# Nanobody design against a DUF2513 protein

The target is a DUF2513 domain-containing protein from the Rhizobium/Agrobacterium group. The site lies on its C-terminal helices and adjoining loops, a mix of hydrophobic and charged residues.

Target sequence: MKTQDSPENWREIGSQVMRDLLLQIEKFDQGYGGDIEIETGDHEPQVVAEHLRLLLEARLIEGDAVPDDEYAFDHILPTRLTWSGHDFLETVRDPEIWKKTKEGALSARGFTLDLMQDLAKGFIKKQIEERTGIAL

Starting nanobody sequence: QVQLVESGGGLVQAGGSLRLSCAASGYTGPPLFVGWYRQAPGKERELVAGIIWVINETYYADSVKGRFTISRDNAKNTVYLQMNSLKPEDTAVYYCAALLSIESEGPYWGQGTQVTVSS

Co-folded model of the target and the binder:
């Protein structure tokens, strides 16, 4: 059972982690459906595990859920990005676009995947207009 | 080091079709934006069609909507402009331009390819 108190805090923390996880999954996908070993780096292992679960629920990744005695959630072993996962990552791949997307989401209403994509697209279009002289 | 090379121009009768290609080399990763521009004698250069690569959105000048289609081939780092139902007014030098990233200078320009539509 998921409580009302969890999702917004994890979304705020997870925006810092989410892109890194998507990049790792893209990088380590070997194309045959094998499990990918995620590096936690400076992130807390519980935060990583919970974001992998959120990415699976949002259908941005595929993976296998396995029981884990130490966490409240099943442990996710990612195998690949989905089509939606690739599309999302391409929108925020540029670090400056990602930074501006997070800043916009924080000042407006917080984080949803739809809001983040819309902000990233808006920032991209603004940059193109400024650099090329195109009215978009 | 970054190079854009246009091809596919030439002479065609009104009502005919041409397909332009813009091949890119000298950089890695997807560009931010690629556009086709044209310049007729005595006129200013104008955007004809563009694609925002990362979100796969396309844009067209009103004068070419429904007749021209921009597309891409990621495997070949190539952008195409399919030009159908050509009119004498489409006669121009066509240029490919690319903006590679937020931080790059740009846009980078190709040398251009001549398109001539005879009436």
């Amino acid at each position: 059972m998921k409580t009302q108190d969890s999702p917004e805090n994890w979304r705020e923390i997870g925006s810092q982690v989410m892109r890194d996880l998507l990049l790792q999954i893209e990088k380590f996908d070997q194309g045959y459906g094998g499990d990918i070993e995620i590096e936690t780096g400076d992130h807390e292992p519980q935060v990583v595990a919970e974001h992998l679960r959120l990415l699976l629920e949002a259908r941005l990744i595929e993976g296998d859920a396995v029981p884990d005695d130490e966490y409240a959630f099943d442990h996710i072993l990612p195998t690949r990005l989905t089509w939606s996962g690739h599309d999302f990552l391409e929108t925020v791949r540029d670090p400056e676009i990602w930074k501006k997307t997070k800043e916009g989401a924080l000042s407006a209403r917080g984080f949803t995947l739809d809001l983040m994509q819309d902000l990233a697209k808006g920032f991209i279009k603004k940059q193109i207009e400024e650099r090329t002289g195109i009215a978009l | 080091q970054v190079q854009l090379v246009e091809s596919g121009g030439g002479l065609v009768q009104a009502g005919g079709s041409l397909r332009l290609s813009c091949a890119a080399s000298g950089y890695t990763g997807p560009p931010l934006f690629v556009g086709w521009y044209r310049q007729a004698p005595g006129k200013e250069r104008e955007l004809v069609a563009g694609i925002i690569w990362v979100i796969n959105e396309t844009y067209y000048a009103d004068s070419v909507k429904g007749r021209f289609t921009i597309s891409r081939d990621n495997a070949k780092n190539t952008v195409y402009l399919q030009m159908n139902s050509l009119k004498p007014e489409d006669t121009a030098v066509y240029y490919c331009a690319a903006l590679l990233s937020i931080e790059s200078e740009g846009p980078y320009w190709g040398q251009g390819t001549q398109v001539t539509v005879s009436s």

Numbering runs sequentially along each chain, following no antibody scheme. All structures and outcomes here are model predictions, and real binding may differ. Each variant is compared with the parent, the best design up to that point. Edits are always to the binder, whose variable loops are CDR1, CDR2 and CDR3.

## Valine in place of Tyr59

Tyr59 sits in CDR2, with no contacts to assign because the model cannot place the starting design reliably. With valine, the design is about as likely to bind, by the model. Its position is still uncertain, and the edit is dropped.

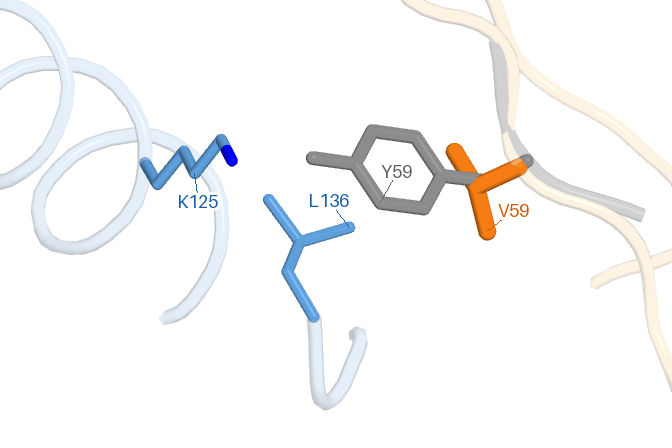
Valine at 59 near target Lys125 and Leu136, with the old side chain gray, the new one orange and target residues blue. Here and below, any dashes link polar atoms that lie close in one sampled model; the description keeps to bonds found in a majority of the models.

## Serine in place of Pro30, phenylalanine in place of Pro107

These prolines, in CDR1 and CDR3 respectively, likewise have no dependable contacts. Replacing both makes the design more likely to bind, by the model, and it becomes the parent. A defined pose emerges, with Phe107 against target Arg131 and Ser30 making no consistent contact. An aromatic ring stacks well on arginine, but removing prolines also frees the backbone, so either edit could matter.

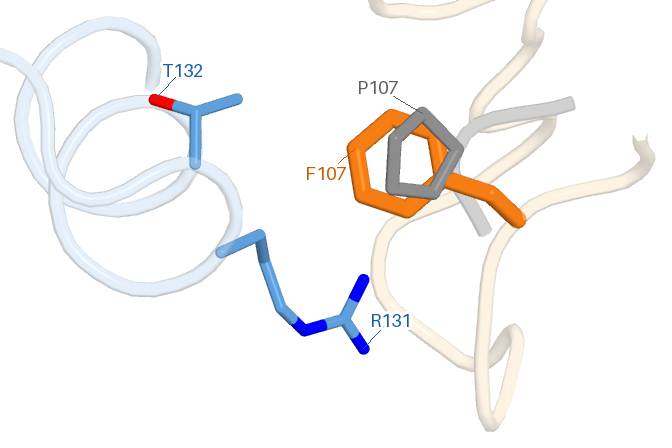
Phenylalanine at 107 with target Arg131 and Thr132.

## Tryptophan in place of Leu99, arginine in place of Ile102

In CDR3, Leu99 rests against target Arg131. Ile102 touches target Glu96, Ile97, Phe123 and Gln127, and has a backbone hydrogen bond with Arg131. The model finds this variant far less likely to bind and can no longer place it. Tryptophan may be too bulky, or arginine may suit its partly hydrophobic surroundings poorly. Neither is kept.

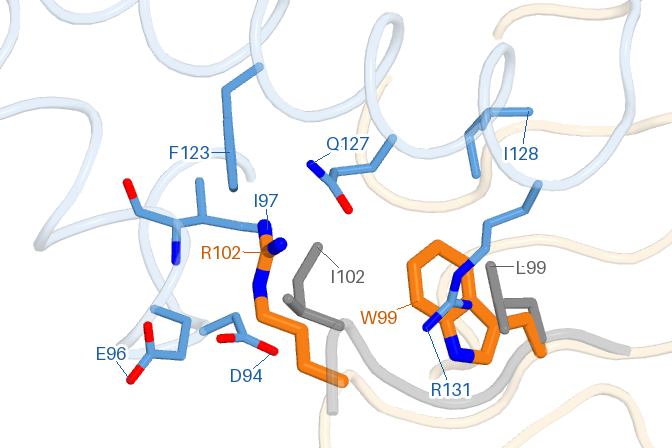
Tryptophan at 99 and arginine at 102, laid onto the parent's pose near target Ile97, Gln127 and Arg131.

## Phenylalanine in place of Ile102

Here a ring replaces the branched chain lying between target Ile97 and Gln127. The predicted chance of binding barely moves, so isoleucine stays. Phe102 gains target Asp94, Ile124 and Ile128 as partners but loses Glu96 and Phe123. The site seems to have room for a ring, with gains offsetting losses.

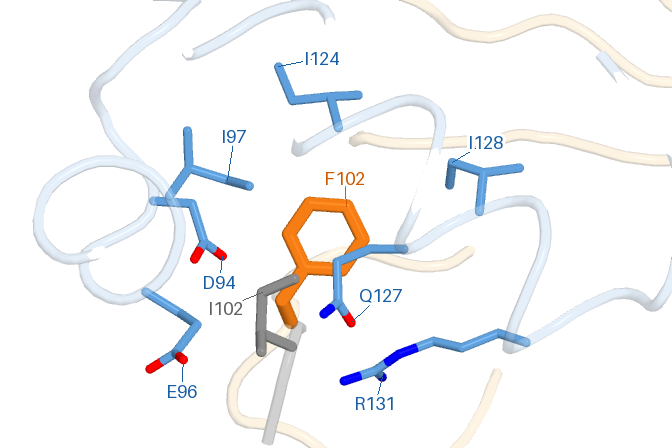
Phenylalanine at 102 among target Asp94, Ile97, Ile124, Gln127, Ile128 and Arg131.

## Valine in place of Leu32, leucine in place of Ile52

Leu32 in CDR1 only grazes target Ile97 and Ile128, while Ile52 in CDR2 packs against Ile128 and Leu136. By the model, the variant is no more or less likely to bind, and the parent stands. Val32 remains marginal, and Leu52 holds the same partners while adding target Lys125. Both edits preserve aliphatic character, which probably explains the tolerance.

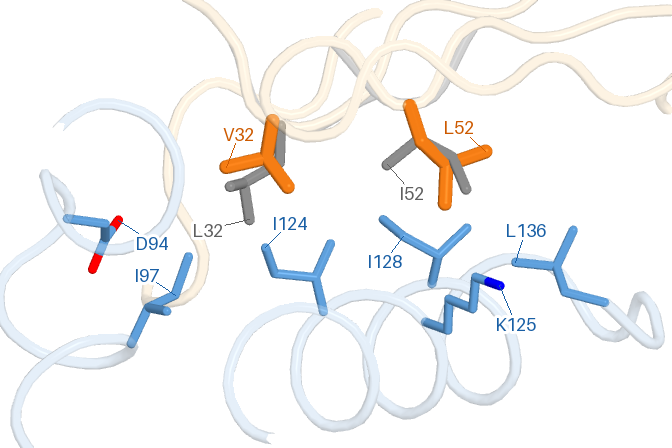
Valine at 32 and leucine at 52 near target Ile124, Lys125, Ile128 and Leu136.

## Tryptophan in place of Phe107

This edit enlarges the ring lying on target Arg131. Binding is about as likely as before, by the model, and phenylalanine is retained. Trp107 covers target Arg131 and Thr132, while binder Ser104 loses its backbone hydrogen bond with Arg131. Either ring appears to serve.

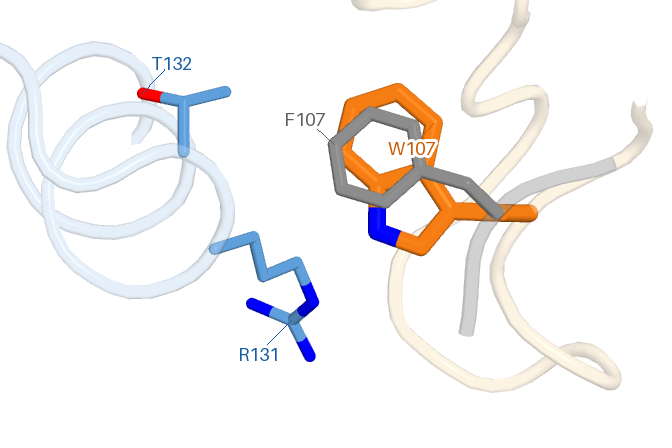
Tryptophan at 107 beside target Arg131 and Thr132.

## Glutamine in place of Glu57, tyrosine in place of Ile102

Glu57 in CDR2 forms a salt bridge with target Lys125, and Ile102 still lies against target Glu96, Ile97, Phe123 and Gln127. The model makes this variant more likely to bind, and both edits carry forward.

Gln57 holds Lys125 through a neutral hydrogen bond. Tyr102 packs against target Glu96, Ile97, Lys100 and Gln127, with backbone hydrogen bonds involving Asp94, Gln127 and Arg131. Since phenylalanine gave no gain, tyrosine's hydroxyl may suit this partly polar site, though Gln57 could equally be responsible.

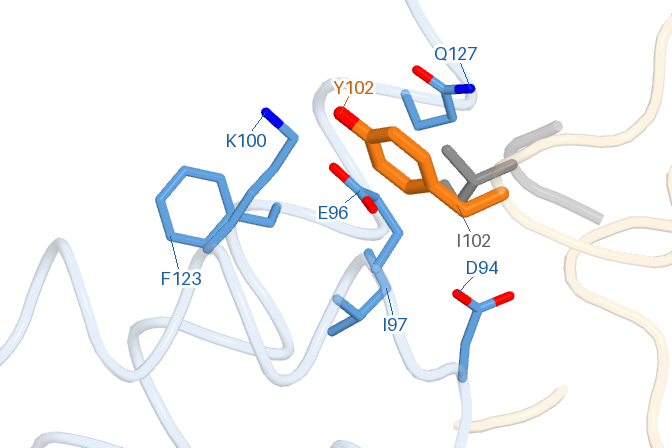
Tyrosine at 102 among target Asp94, Glu96, Ile97, Lys100 and Gln127.

## Alanine in place of Val54

Val54 in CDR2 sits against target Glu90, Thr91 and Ile124. With alanine the design is more likely to bind, by the model, and takes over as parent. Ala54 only brushes those residues, and binder Ile55 loses contact with target Lys125. Lost contacts do not explain a gain, but valine may have crowded this spot.

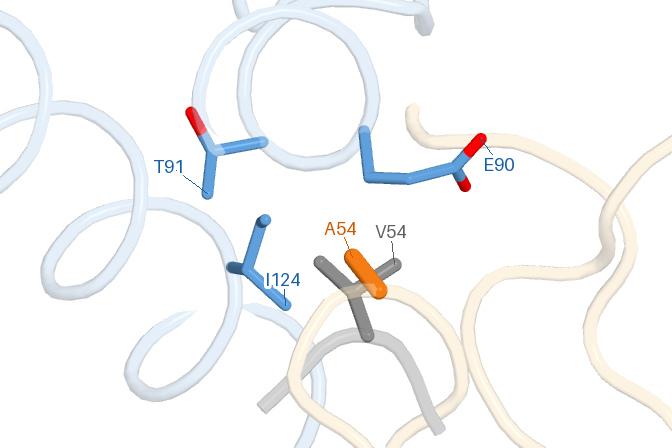
Alanine at 54 facing target Glu90, Thr91 and Ile124.

## Glycine in place of Tyr59, methionine in place of Leu99

Tyr59 now packs against target Ile134, and Leu99 against target Arg131. Predicted binding becomes far less likely, and both edits are discarded. Gly59 scarcely reaches the target's tail, Met99 adds target Ile128, and binder Tyr102 loses its hold on Asp94, Glu96 and Lys100. Removing the ring from Ile134 is a plausible cause, though methionine may contribute.

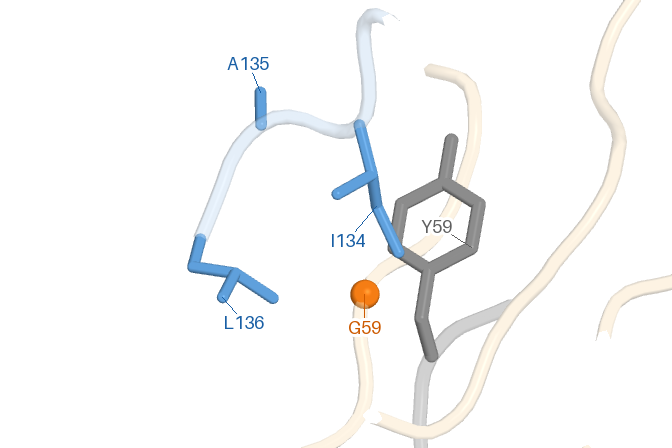
Glycine at 59 near target Ile134, Ala135 and Leu136.

## Leucine in place of Ile55

Ile55 in CDR2 leans on target Lys121. The model sees essentially no change in the likelihood of binding, so the parent stays. Leu55 touches both target Lys121 and Lys125, suggesting that either isomer can lie along a lysine's hydrocarbon stem.

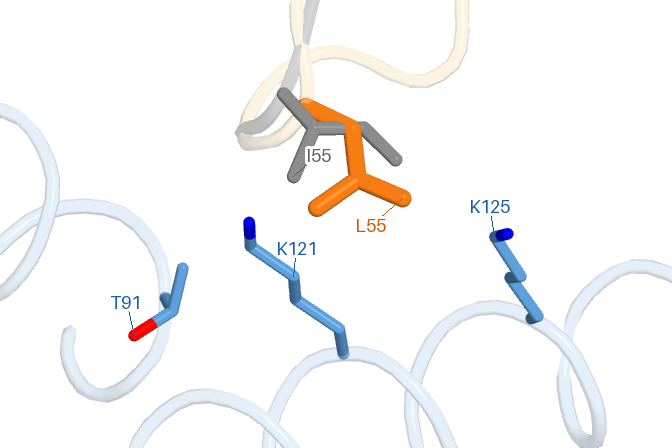
Leucine at 55 near target Thr91, Lys121 and Lys125.

## Lysine in place of Leu32, threonine in place of Tyr59

Leu32 lightly touches target Asp94, Gln127 and Ile128, and Tyr59 covers target Ile134. This pair leaves the design far less likely to bind, by the model, and is dropped. Lys32 remains peripheral, while Thr59 meets target Leu136 instead of Ile134. Binder Tyr102 shifts much as it did with glycine at 59, hinting that Tyr59 steadies the whole pose. Valine there made no difference, but that design had no settled pose to lose.

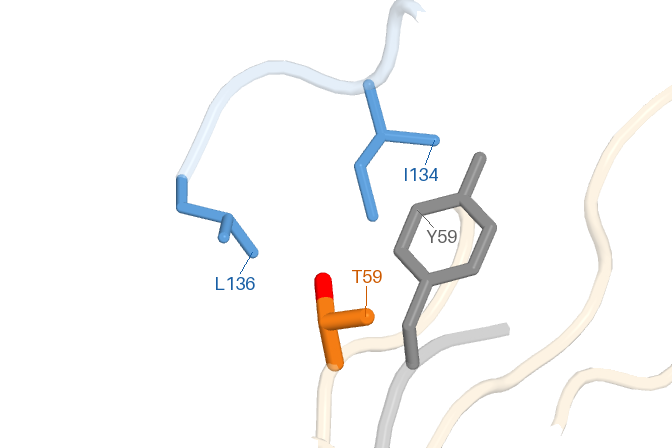
Threonine at 59 with target Ile134 and Leu136.

## Leucine in place of Ile52, threonine in place of Tyr102

Ile52 contacts target Ile128 and Leu136, while Tyr102 spans target Glu96, Ile97, Lys100 and Gln127. By the model the variant is less likely to bind, and it is not kept. Leu52 behaves as before. Thr102 hydrogen-bonds to target Asp94 but gives up Lys100 and the backbone bonds with Gln127 and Arg131. Because Leu52 was tolerated in another pairing, the smaller residue at 102 is the likelier cause.

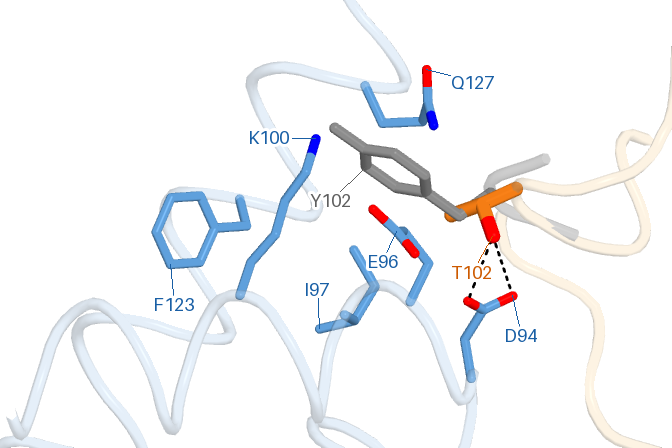
Threonine at 102 near target Asp94, Glu96, Ile97, Lys100 and Gln127.

## Glutamate in place of Ser30, histidine in place of Phe107

Ser30 skims target Glu90 and Arg93, and Phe107 lies on target Arg131. The modelled chance of binding falls sharply, leaving the parent in place. Glu30 brings a negative charge close to target Glu90, His107 hardly touches Arg131, and binder Tyr102 loses backbone bonds with Asp94 and Arg131. Repulsion and the smaller, more polar ring could both be costly.

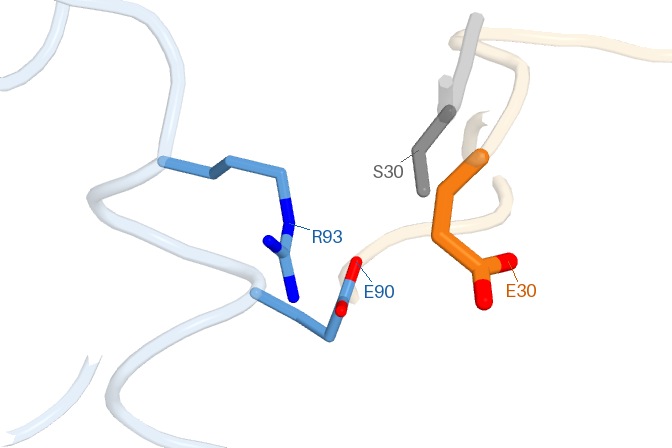
Glutamate at 30 beside target Glu90 and Arg93.

## Glutamate in place of Ser104

Ser104 in CDR3 has a backbone hydrogen bond with target Arg131. Glutamate makes the design far less likely to bind, by the model, so serine stays. That bond survives and no salt bridge forms, while binder Tyr102 loses its bond with target Gln127. The contacts explain little of so large a drop, though a third glutamate between binder Glu103 and Glu105 may unsettle the loop.

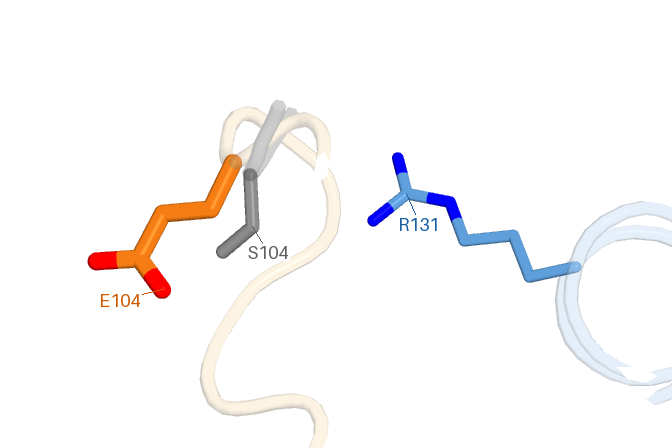
Glutamate at 104 with target Arg131.

## Tryptophan in place of Ile52, leucine in place of Phe107

Ile52 fits against target Ile128 and Leu136, and Phe107 against target Arg131. The model judges the variant far less likely to bind and finds no reliable pose, so both edits are set aside. Tryptophan may overfill a space that accepts leucine, while Leu107 lacks a flat face for the arginine. Their effects cannot be separated.

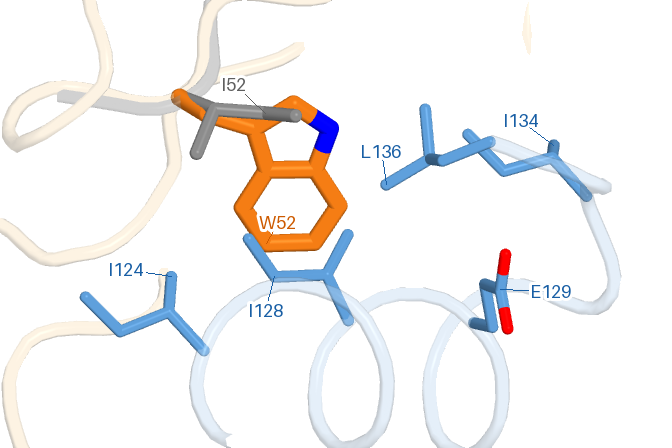
Tryptophan at 52, laid onto the parent's pose among target Ile124, Ile128, Glu129, Ile134 and Leu136.

## Glutamine in place of Phe107

The ring on target Arg131 gives way to a polar amide. This variant is far less likely to bind, by the model, and is dropped. Gln107 touches target Thr132 instead, while binder Phe33 loses Thr132 and binder Tyr59 loses Ile134. As a lone edit, it is the clearest evidence that the ring helps anchor the predicted pose.

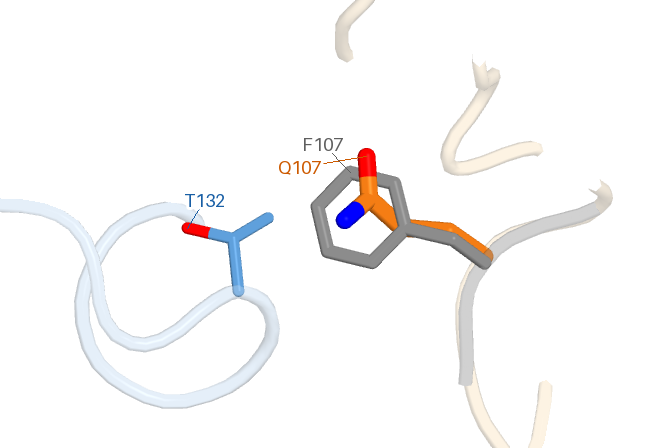
Glutamine at 107 near target Thr132, with the parent laid onto the new pose.

## Leucine in place of Phe33, aspartate in place of Phe107

Phe33 in CDR1 packs against target Ile128 and Thr132, and Phe107 against target Arg131. Together the edits make binding far less likely, by the model, and neither is kept. Leu33 retains only Ile128. Asp107 forms a salt bridge with Arg131, but binder Tyr102 loses its backbone bonds with Gln127 and Arg131. Charge pairing apparently cannot offset the loss of both rings.

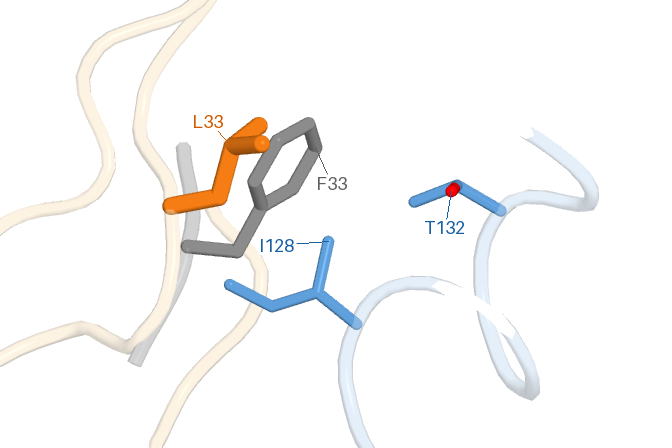
Leucine at 33 with target Ile128 and Thr132.

## The final design and what the target favors

The best design carries Ser30, Ala54, Gln57, Tyr102 and Phe107. By the model it is far more likely to bind than the start, with moderate confidence in its interface.

Final sequence: QVQLVESGGGLVQAGGSLRLSCAASGYTGSPLFVGWYRQAPGKERELVAGIIWAINQTYYADSVKGRFTISRDNAKNTVYLQMNSLKPEDTAVYYCAALLSYESEGFYWGQGTQVTVSS

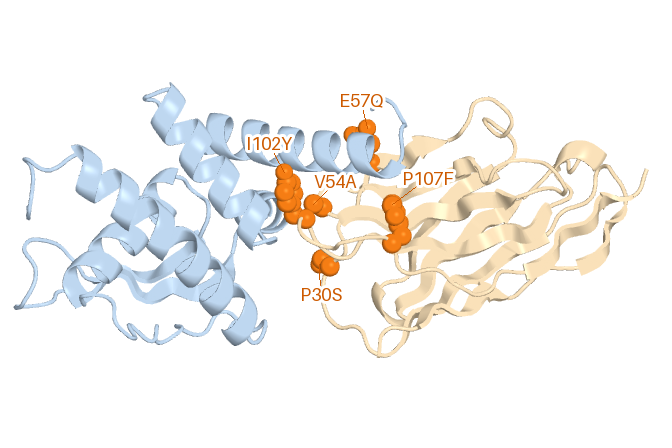
The final complex, target pale blue and binder pale orange, with side chains that differ from the start as orange spheres.

The predictions favor a CDR3 built around target Arg131, with phenylalanine or tryptophan at 107, Leu99 alongside, and serine rather than glutamate at 104. At 102 they favor a large side chain reaching target Ile97 and Gln127, with tyrosine preferred, although its gain came together with Gln57.

The target's hydrophobic stretch from Ile128 to Leu136 is covered by binder Phe33, framework Leu47, Ile52 and Tyr59. Isoleucine or leucine appears to suit 52 and 55, a small residue suits 54, and neutral glutamine at 57 suffices for target Lys125.

The best-supported things to avoid are glutamine at 107 and glutamate at 104. Paired edits also caution against other replacements for the large ring at 107, small residues at 59, arginine or threonine at 102, tryptophan at 52 or 99, and an acid at 30 beside target Glu90.